# A minibinder against the succinyl-CoA synthetase beta chain

The target was a segment of the beta chain of succinyl-CoA synthetase, the ATP-grasp subunit of this citric acid cycle enzyme. Its site comprised a largely hydrophobic strand, neighbouring helices and loops bearing charged residues.

Target sequence: MRDQSQEDPREAQAAQWELNYVALDGNIGCMVNGAGLAMGTMDIVKLHGGEPANFLDVGGGATKERVTEAFKIILSDDKVKAVLVNIFGGIVRCDPDR

Starting binder, 72 residues: PSESLLVKAWLEARRRWRAKHPNTVVALYIAKGEYGGYYEVIVYDRSGDTVLLYLGSDDLEEVVDDFVREAQ

Structure prediction before any mutation:
């Protein structure tokens, strides 16, 4: 059970998938696999005039299923205009030929 | 060109893209791993179900430059 100060339905949904999601006020969705990458990714967004819509850490073992669910959670925020995905490990690729 | 500068260029280009295509979401995928890095710009419909544009390469500058061109 999450406490009242962190009651965002997307945070609860993310926790069911062992994803670490924190809602923020901006419009650039962020997905990373590690808290250090999250800080750097959000800093880059801010440096270039964007504002992060969220923190989302897929954690270790970022499978295609968990990344897909993370993407759905991020897109459920109507403020999101773009998504920056910064994942070390190269687990999800959309290249049909390689 | 640094990764930070390329992300900046992508952020600016996605604004132009979205001005012409407001019901889309633009994603930049940066993945590094066993095979080195692979980079994708993917445009989805708003629901995330349909890929409308796919650009992928092992060269981030190439992917971003291609998207900048598409966003004009």

Every structure, and every gain, loss or tie described here, was computed rather than measured. In the starting model, the binder's first strand paired with the target strand around Val83 to Ile87, while its first helix lay against target Ile44, His48, Ala82 and Leu84. Each round edited the parent, meaning the best design up to that point.

## The binder's sheet and the helix beside it

Round 1 changed binder Tyr54 to Arg in the third strand, where the tyrosine had rested against target Asp95. With this edit, predicted binding came out much stronger than for the parent, and the variant took its place. Arg54 made no steady target contact, and binder Glu40 lost its contacts with target Cys94. A positive charge may have suited the acidic target residues Asp95 and Asp97, but the contacts did not explain the gain.

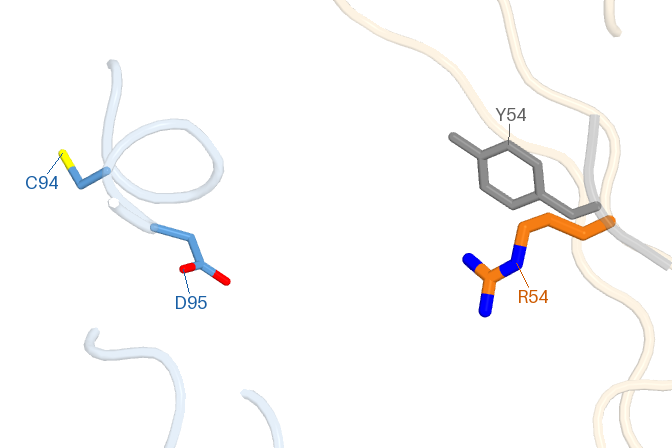
Tyr54 to Arg near target Cys94 and Asp95, with the old side chain in gray, the new one in orange and target residues in blue. Here and below, any dashes link polar atoms that lie close in one sampled model; only those that persist from model to model count as bonds in the text.

Round 2 combined Val7 to Ile in the first helix with Ala31 to Trp in the first strand. The valine had touched target Ile44, and the alanine had only grazed target Ile87. The effect on computed binding was positive, and both edits were kept. Ile7 stayed on Ile44, while Trp31 spread over target Ile87, Arg93 and Cys94, and binder Arg54 formed a salt bridge with target Asp95. Greater burial plausibly helped, though neither edit could be credited alone.

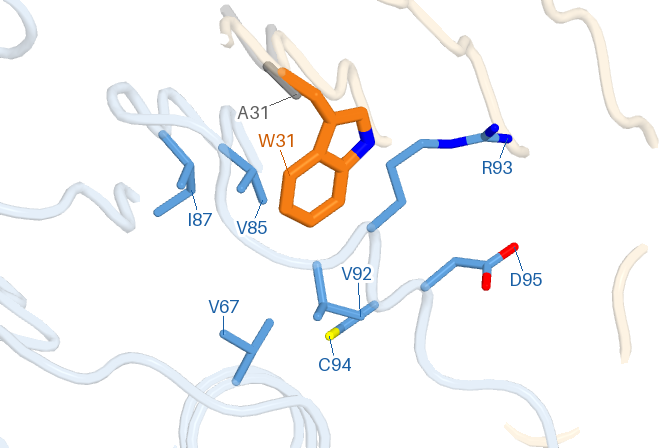
Ala31 to Trp among target residues including Val85, Ile87, Arg93 and Cys94.

Round 3 changed Ala27 to Gly in the first strand, where the alanine had brushed target Val83. The prediction was that this binder might well bind less avidly, so the parent stayed. Glycine brushed Val83 too, but contacts elsewhere fell away, including that of binder Tyr44 with target Phe71. Glycine's flexibility probably made it a poor fit for the pairing strand.

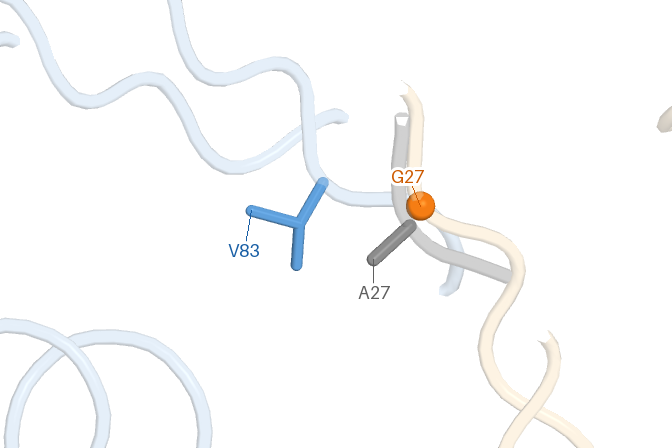
Ala27 to Gly beside target Val83.

Round 4 changed Tyr29 to Val on the same strand, replacing a ring that lay against target Val85 and Asp95. Relative to the parent, the modelled variant probably bound worse, and it was dropped. Val29 reached only Val85. Valine generally suits strands, so the likelier problem was its shorter reach.

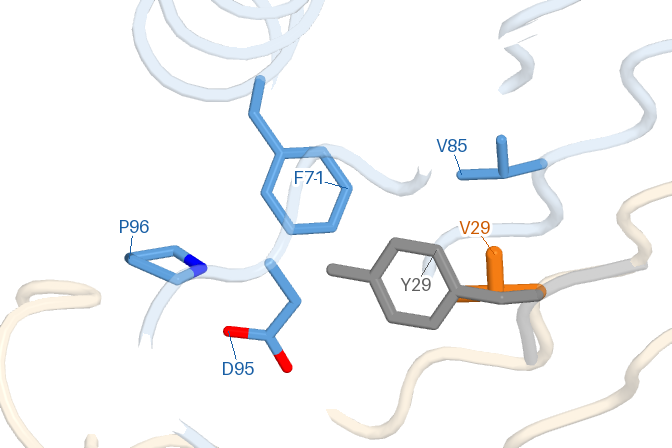
Tyr29 to Val with target Phe71, Val85, Asp95 and Pro96.

Round 5 paired Trp31 to Ser with Arg54 to Tyr. The tryptophan had covered target Ile87, Arg93 and Cys94, and the arginine had formed salt bridges with target Asp95 and Asp97. Predicted binding was essentially unaffected, and the parent stood. Ser31 made only glancing contacts, Tyr54 lay on target Asp95 and Pro96, and binder Glu40 regained its hydrogen bond to target Cys94. Such rearrangements may have compensated, since neither Trp31 nor Arg54 was indispensable here.

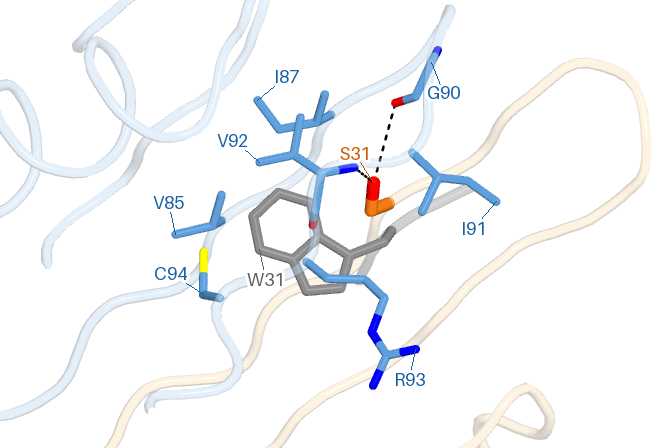
Trp31 to Ser near target Ile87 and the loop from Gly90 to Cys94.

Round 6 changed Leu11 to Ala in the first helix and Tyr38 to Lys in the second strand. These residues had leaned on target Ile28 and Arg93, respectively. Computed binding came out far weaker than for the parent, and the pair was discarded. The variant could not be placed reliably on the target. Lost hydrophobic bulk or a new positive charge near Arg93 could have been responsible.

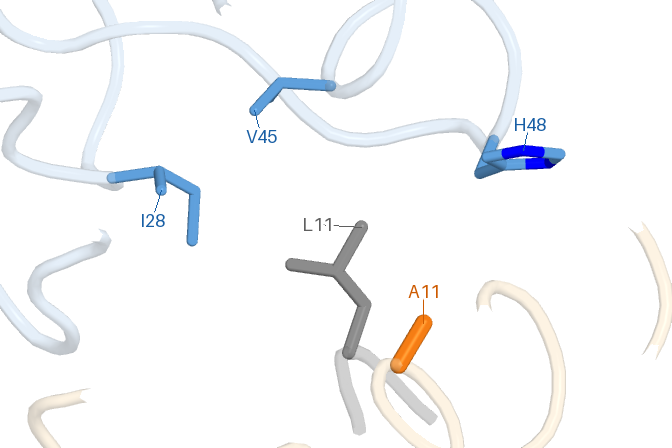
Leu11 to Ala, with the variant laid onto the parent's pose, near target Ile28, Val45 and His48.

Round 7 made two first-strand edits, Tyr29 to Phe and Trp31 to Leu. The tyrosine had touched target Val85 and Asp95, and the tryptophan target Ile87, Arg93 and Cys94. The predicted effect on binding was neutral, leaving the parent in place. Phe29 met target Phe71 and Val85, while Leu31 held only Ile87. Alongside round 4, this suggested that the ring at position 29 mattered more than its hydroxyl.

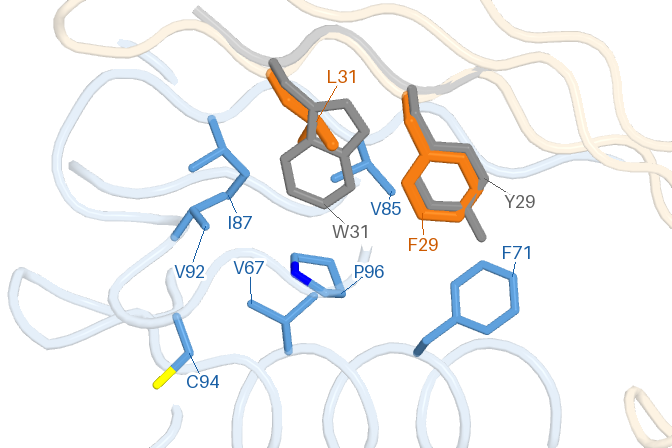
Tyr29 to Phe and Trp31 to Leu among target residues including Phe71, Val85, Ile87 and Cys94.

## The target's strand and its flanking loops

Round 8 changed Glu12 to Gln and Arg14 to Met in the first helix. The glutamate had no lasting target contact, and the arginine had sat against target Ala82. The binder was predicted to bind more avidly, and it became the parent. Gln12 remained free, Met14 kept the Ala82 contact, and binder Ile7 now also reached target Leu84. Methionine may have suited this nonpolar patch beside target Lys81 better than a positive charge did, but the edits were not tested separately.

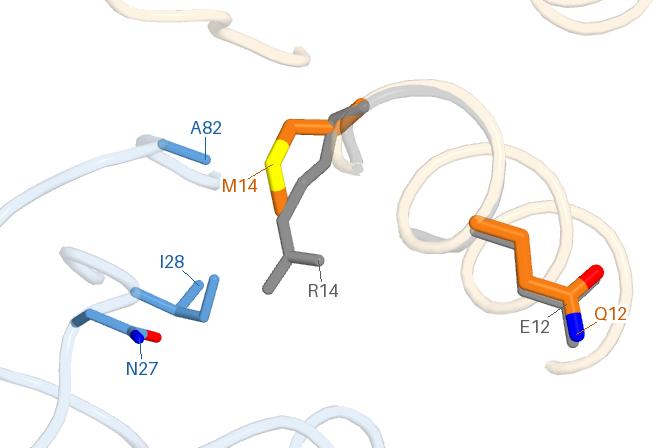
Arg14 to Met and Glu12 to Gln with target Asn27, Ile28 and Ala82.

Round 9 combined Glu40 to Tyr in the second strand with Arg46 to Lys in the following loop. The glutamate had been near the similarly charged target Asp95, and the arginine had hydrogen-bonded to the backbone of target Leu75, Asp77, Asp78 and Val80. By the calculation, the variant probably bound worse than the parent, and it was set aside. Tyr40 touched target Pro96, and Lys46 bonded only to Val80. Lysine cannot reproduce arginine's broad spread of hydrogen bonds, but the cost could equally have come from the bulky tyrosine.

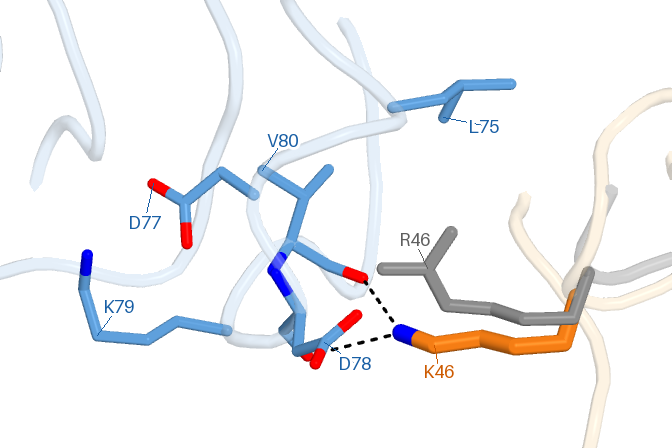
Arg46 to Lys beside target Leu75 and the loop from Asp77 to Val80.

Round 10 changed Tyr44 to Trp in the second strand, where the tyrosine had nestled against target Phe71. Modelled binding suffered, and the tyrosine was retained. Trp44 met target Leu75 and Pro96 instead, while binder Trp10, Leu11 and Val25 lost contact with target Val83, Ile28 and Leu75, respectively. The larger ring seemed to disturb the fit well beyond its own position.

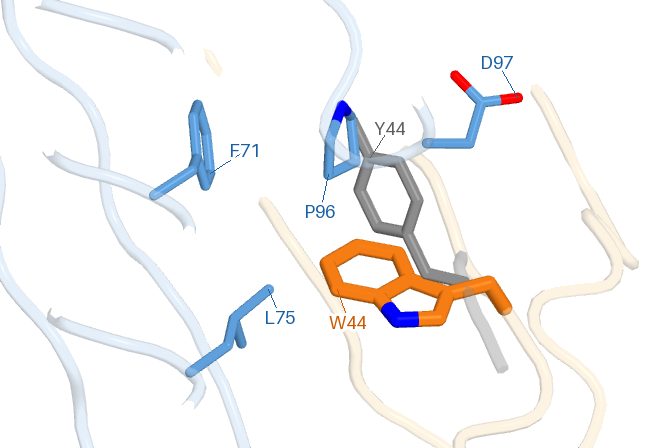
Tyr44 to Trp with target Phe71, Leu75, Pro96 and Asp97.

Round 11 changed Lys32 to Arg in the first strand. The lysine had formed backbone hydrogen bonds with target Ile87 and Gly89 and lain along target Phe88. Expected binding came out about equal to that of the parent, which stayed. Arginine preserved all these contacts, presumably because either long side chain could cover the ring without altering the backbone.

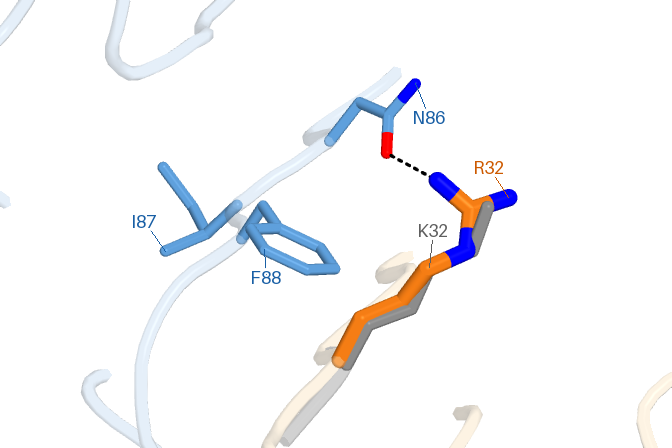
Lys32 to Arg alongside target Asn86, Ile87 and Phe88.

Round 12 changed Arg15 to Asn and Arg18 to Lys in the first helix. Arg15 had bonded to the backbone of target Gly49, and Arg18 had touched target Lys81 despite their like charges. The computed effect on binding was neutral, and neither edit was kept. Asn15 hydrogen-bonded to Lys81, and Lys18 remained against it. One polar contact had apparently been traded for another of similar worth.

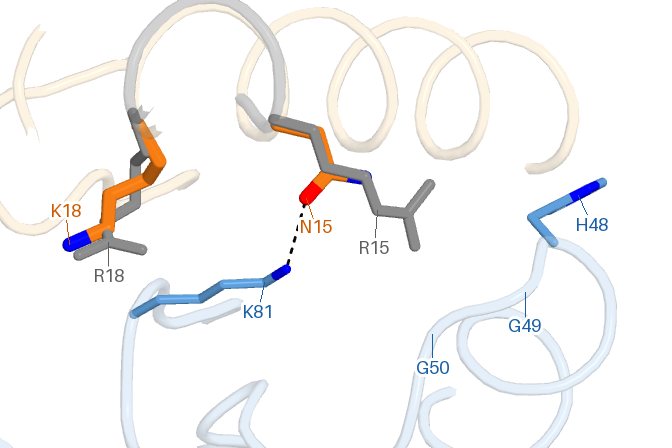
Arg15 to Asn and Arg18 to Lys near target His48, Gly49, Gly50 and Lys81.

Round 13 joined Val26 to Leu in the first strand with Tyr44 to Phe. The valine's backbone had paired with target Lys81 and Val83, and the tyrosine had touched target Phe71. This binder was expected to bind far less avidly and was dropped. Leu26 kept the pairing, but Phe44 had no steady contact, and binder Trp10 came away from target Val83 and Leu84. Leucine may have crowded the helix, or the missing hydroxyl may have helped position the ring.

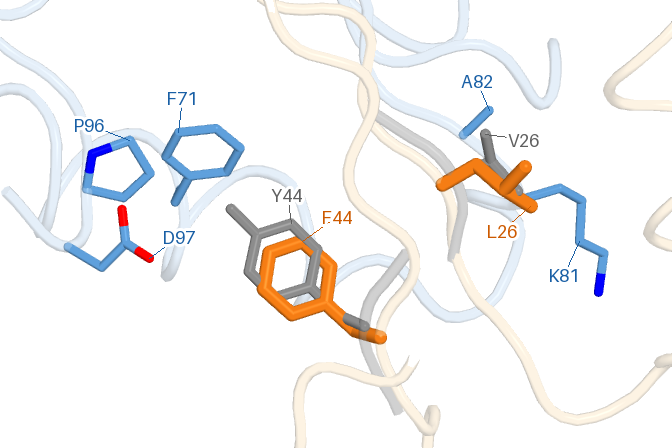
Val26 to Leu and Tyr44 to Phe with target Phe71, Lys81, Ala82, Pro96 and Asp97.

Round 14 changed Tyr38 to Phe and Arg46 to Ile. The tyrosine had rested on target Arg93, and the arginine had bonded to the target backbone between Leu75 and Val80. Relative to the parent, the modelled variant probably bound the same, and it was not adopted. Phe38 kept its partner, while Ile46 gave up the hydrogen bonds and settled against target Lys81. Those bonds therefore looked replaceable, which weakened them as an explanation for round 9.

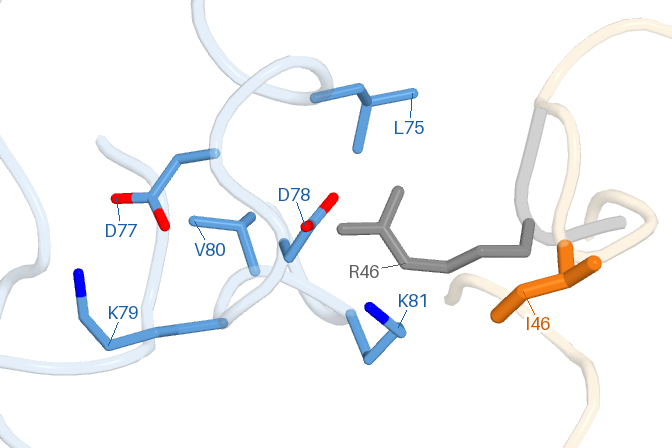
Arg46 to Ile beside target Leu75 and the loop from Asp77 to Lys81.

## The rim and the paired strands

Round 15 made two loop edits, His21 to Asn and Ser47 to Asp. The histidine had no stable target contact, and the serine had just skimmed target Leu75. Computed binding was largely unaffected, so the parent remained. Neither new residue engaged the target, which probably explained the tolerance, although binder Arg46 lost its bond to target Asp78.

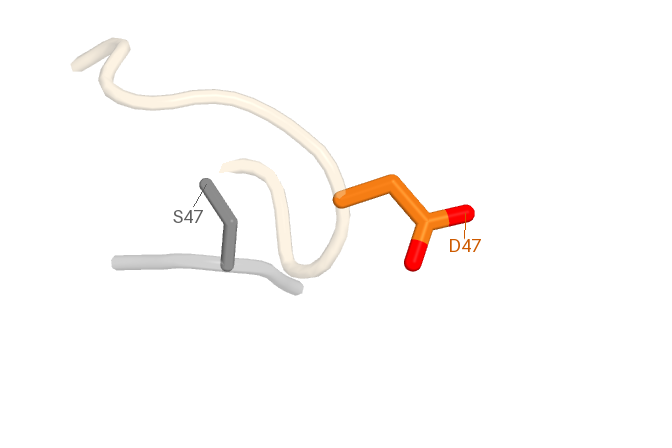
Ser47 to Asp, with the old binder laid onto the new pose and no target residue near enough to draw.

Round 16 changed Arg15 to His, replacing the helix side chain that bonded to the backbone of target Gly49. Predicted binding came out level with the parent's, and the edit was not carried forward. His15 found no steady partner. As in round 12, the Gly49 bond appeared to contribute little.

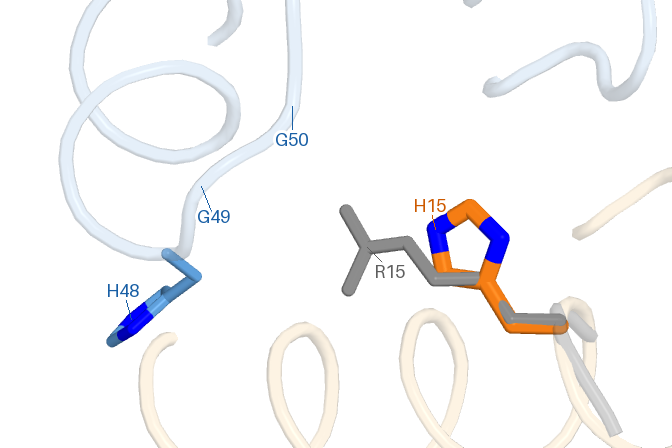
Arg15 to His near target His48, Gly49 and Gly50.

Round 17 combined Leu28 to His in the first strand with Arg54 to Glu. The leucine had paired with the backbone of target Val83 and Val85 and touched target Leu84. The arginine had formed a salt bridge with target Asp95, close to the target's positive Arg93 and Arg98. The effect on modelled binding was negative, and the parent stayed. His28 kept the leucine's contacts, while Glu54 put a negative charge beside Asp95. Either that repulsion or a polar ring against Leu84 could have accounted for the loss.

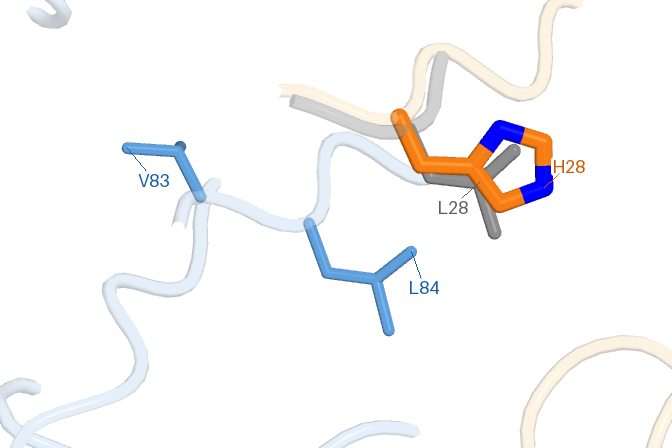
Leu28 to His against target Val83 and Leu84.

Round 18 tested Tyr38 to Phe alone, at the second-strand position resting on target Arg93. The prediction suggested that the binder might well bind just as before, and the parent was retained. Phe38 still lay on Arg93, though binder Arg46 lost its bond to target Val80. The hydroxyl seemed dispensable, in agreement with round 14.

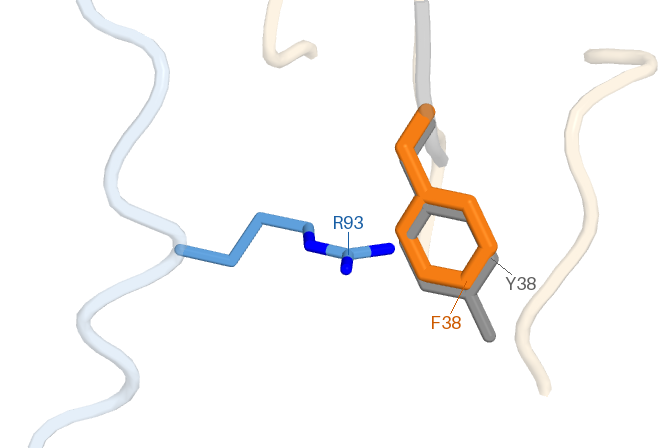
Tyr38 to Phe next to target Arg93.

Round 19 changed Lys8 to Arg in the first helix and Ile30 to Tyr in the first strand. The lysine had touched target His48, while the isoleucine had paired with the backbone of target Val85 and Ile87 and lain against target Asn86. Relative to the parent, the variant was predicted to bind far worse, and it was discarded. No dependable model of the complex emerged. A bulky ring in the pairing strand was a plausible cause, but the helix edit could not be excluded.

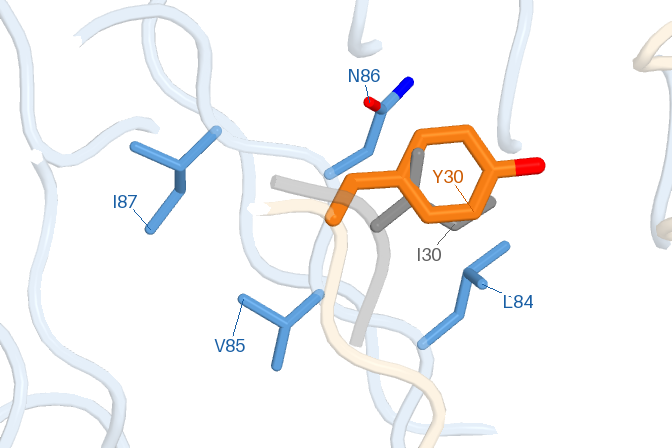
Ile30 to Tyr along target Leu84, Val85, Asn86 and Ile87.

## The whole interface

The best design overall came from round 8 and was predicted to bind far better than the start, with a confidently modelled interface. It carried Val7 to Ile, Glu12 to Gln, Arg14 to Met, Ala31 to Trp and Tyr54 to Arg.

Final binder: PSESLLIKAWLQAMRRWRAKHPNTVVALYIWKGEYGGYYEVIVYDRSGDTVLLRLGSDDLEEVVDDFVREAQ

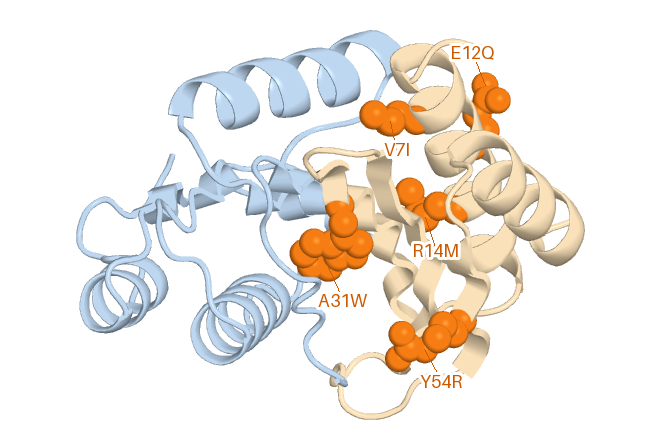
The final complex, with the target in pale blue, the binder in pale orange and side chains that differ from the start as orange spheres.

The predictions favored a binder whose residues 26, 28, 30 and 32 paired with the target backbone from Lys81 to Gly89. The preferred side chains there were Val26, Leu28, Ile30 and either Lys or Arg at 32. In the binder's helix, nonpolar Ile7, Trp10, Leu11 and Met14 covered target Ile28, Ile44, Ala82 and Leu84. On the binder's sheet, the models favored Ala27, Tyr44 against target Phe71, and Tyr or Phe at 29 and 38. Binder Trp31 and Arg54 accompanied gains but were replaceable in combination, and positions 15, 18, 21 and 47 tolerated the polar edits tried.

The clearest things to avoid in the binder were glycine at 27, valine at 29 and tryptophan at 44, each of which weakened predicted binding alone. With less certainty, because the edits came in pairs, the predictions also argued against enlarging 26, 30 or 40, trimming Leu11, removing the Tyr44 hydroxyl, making 28 polar, or placing lysine at 38 or glutamate at 54 beside a target residue of like charge.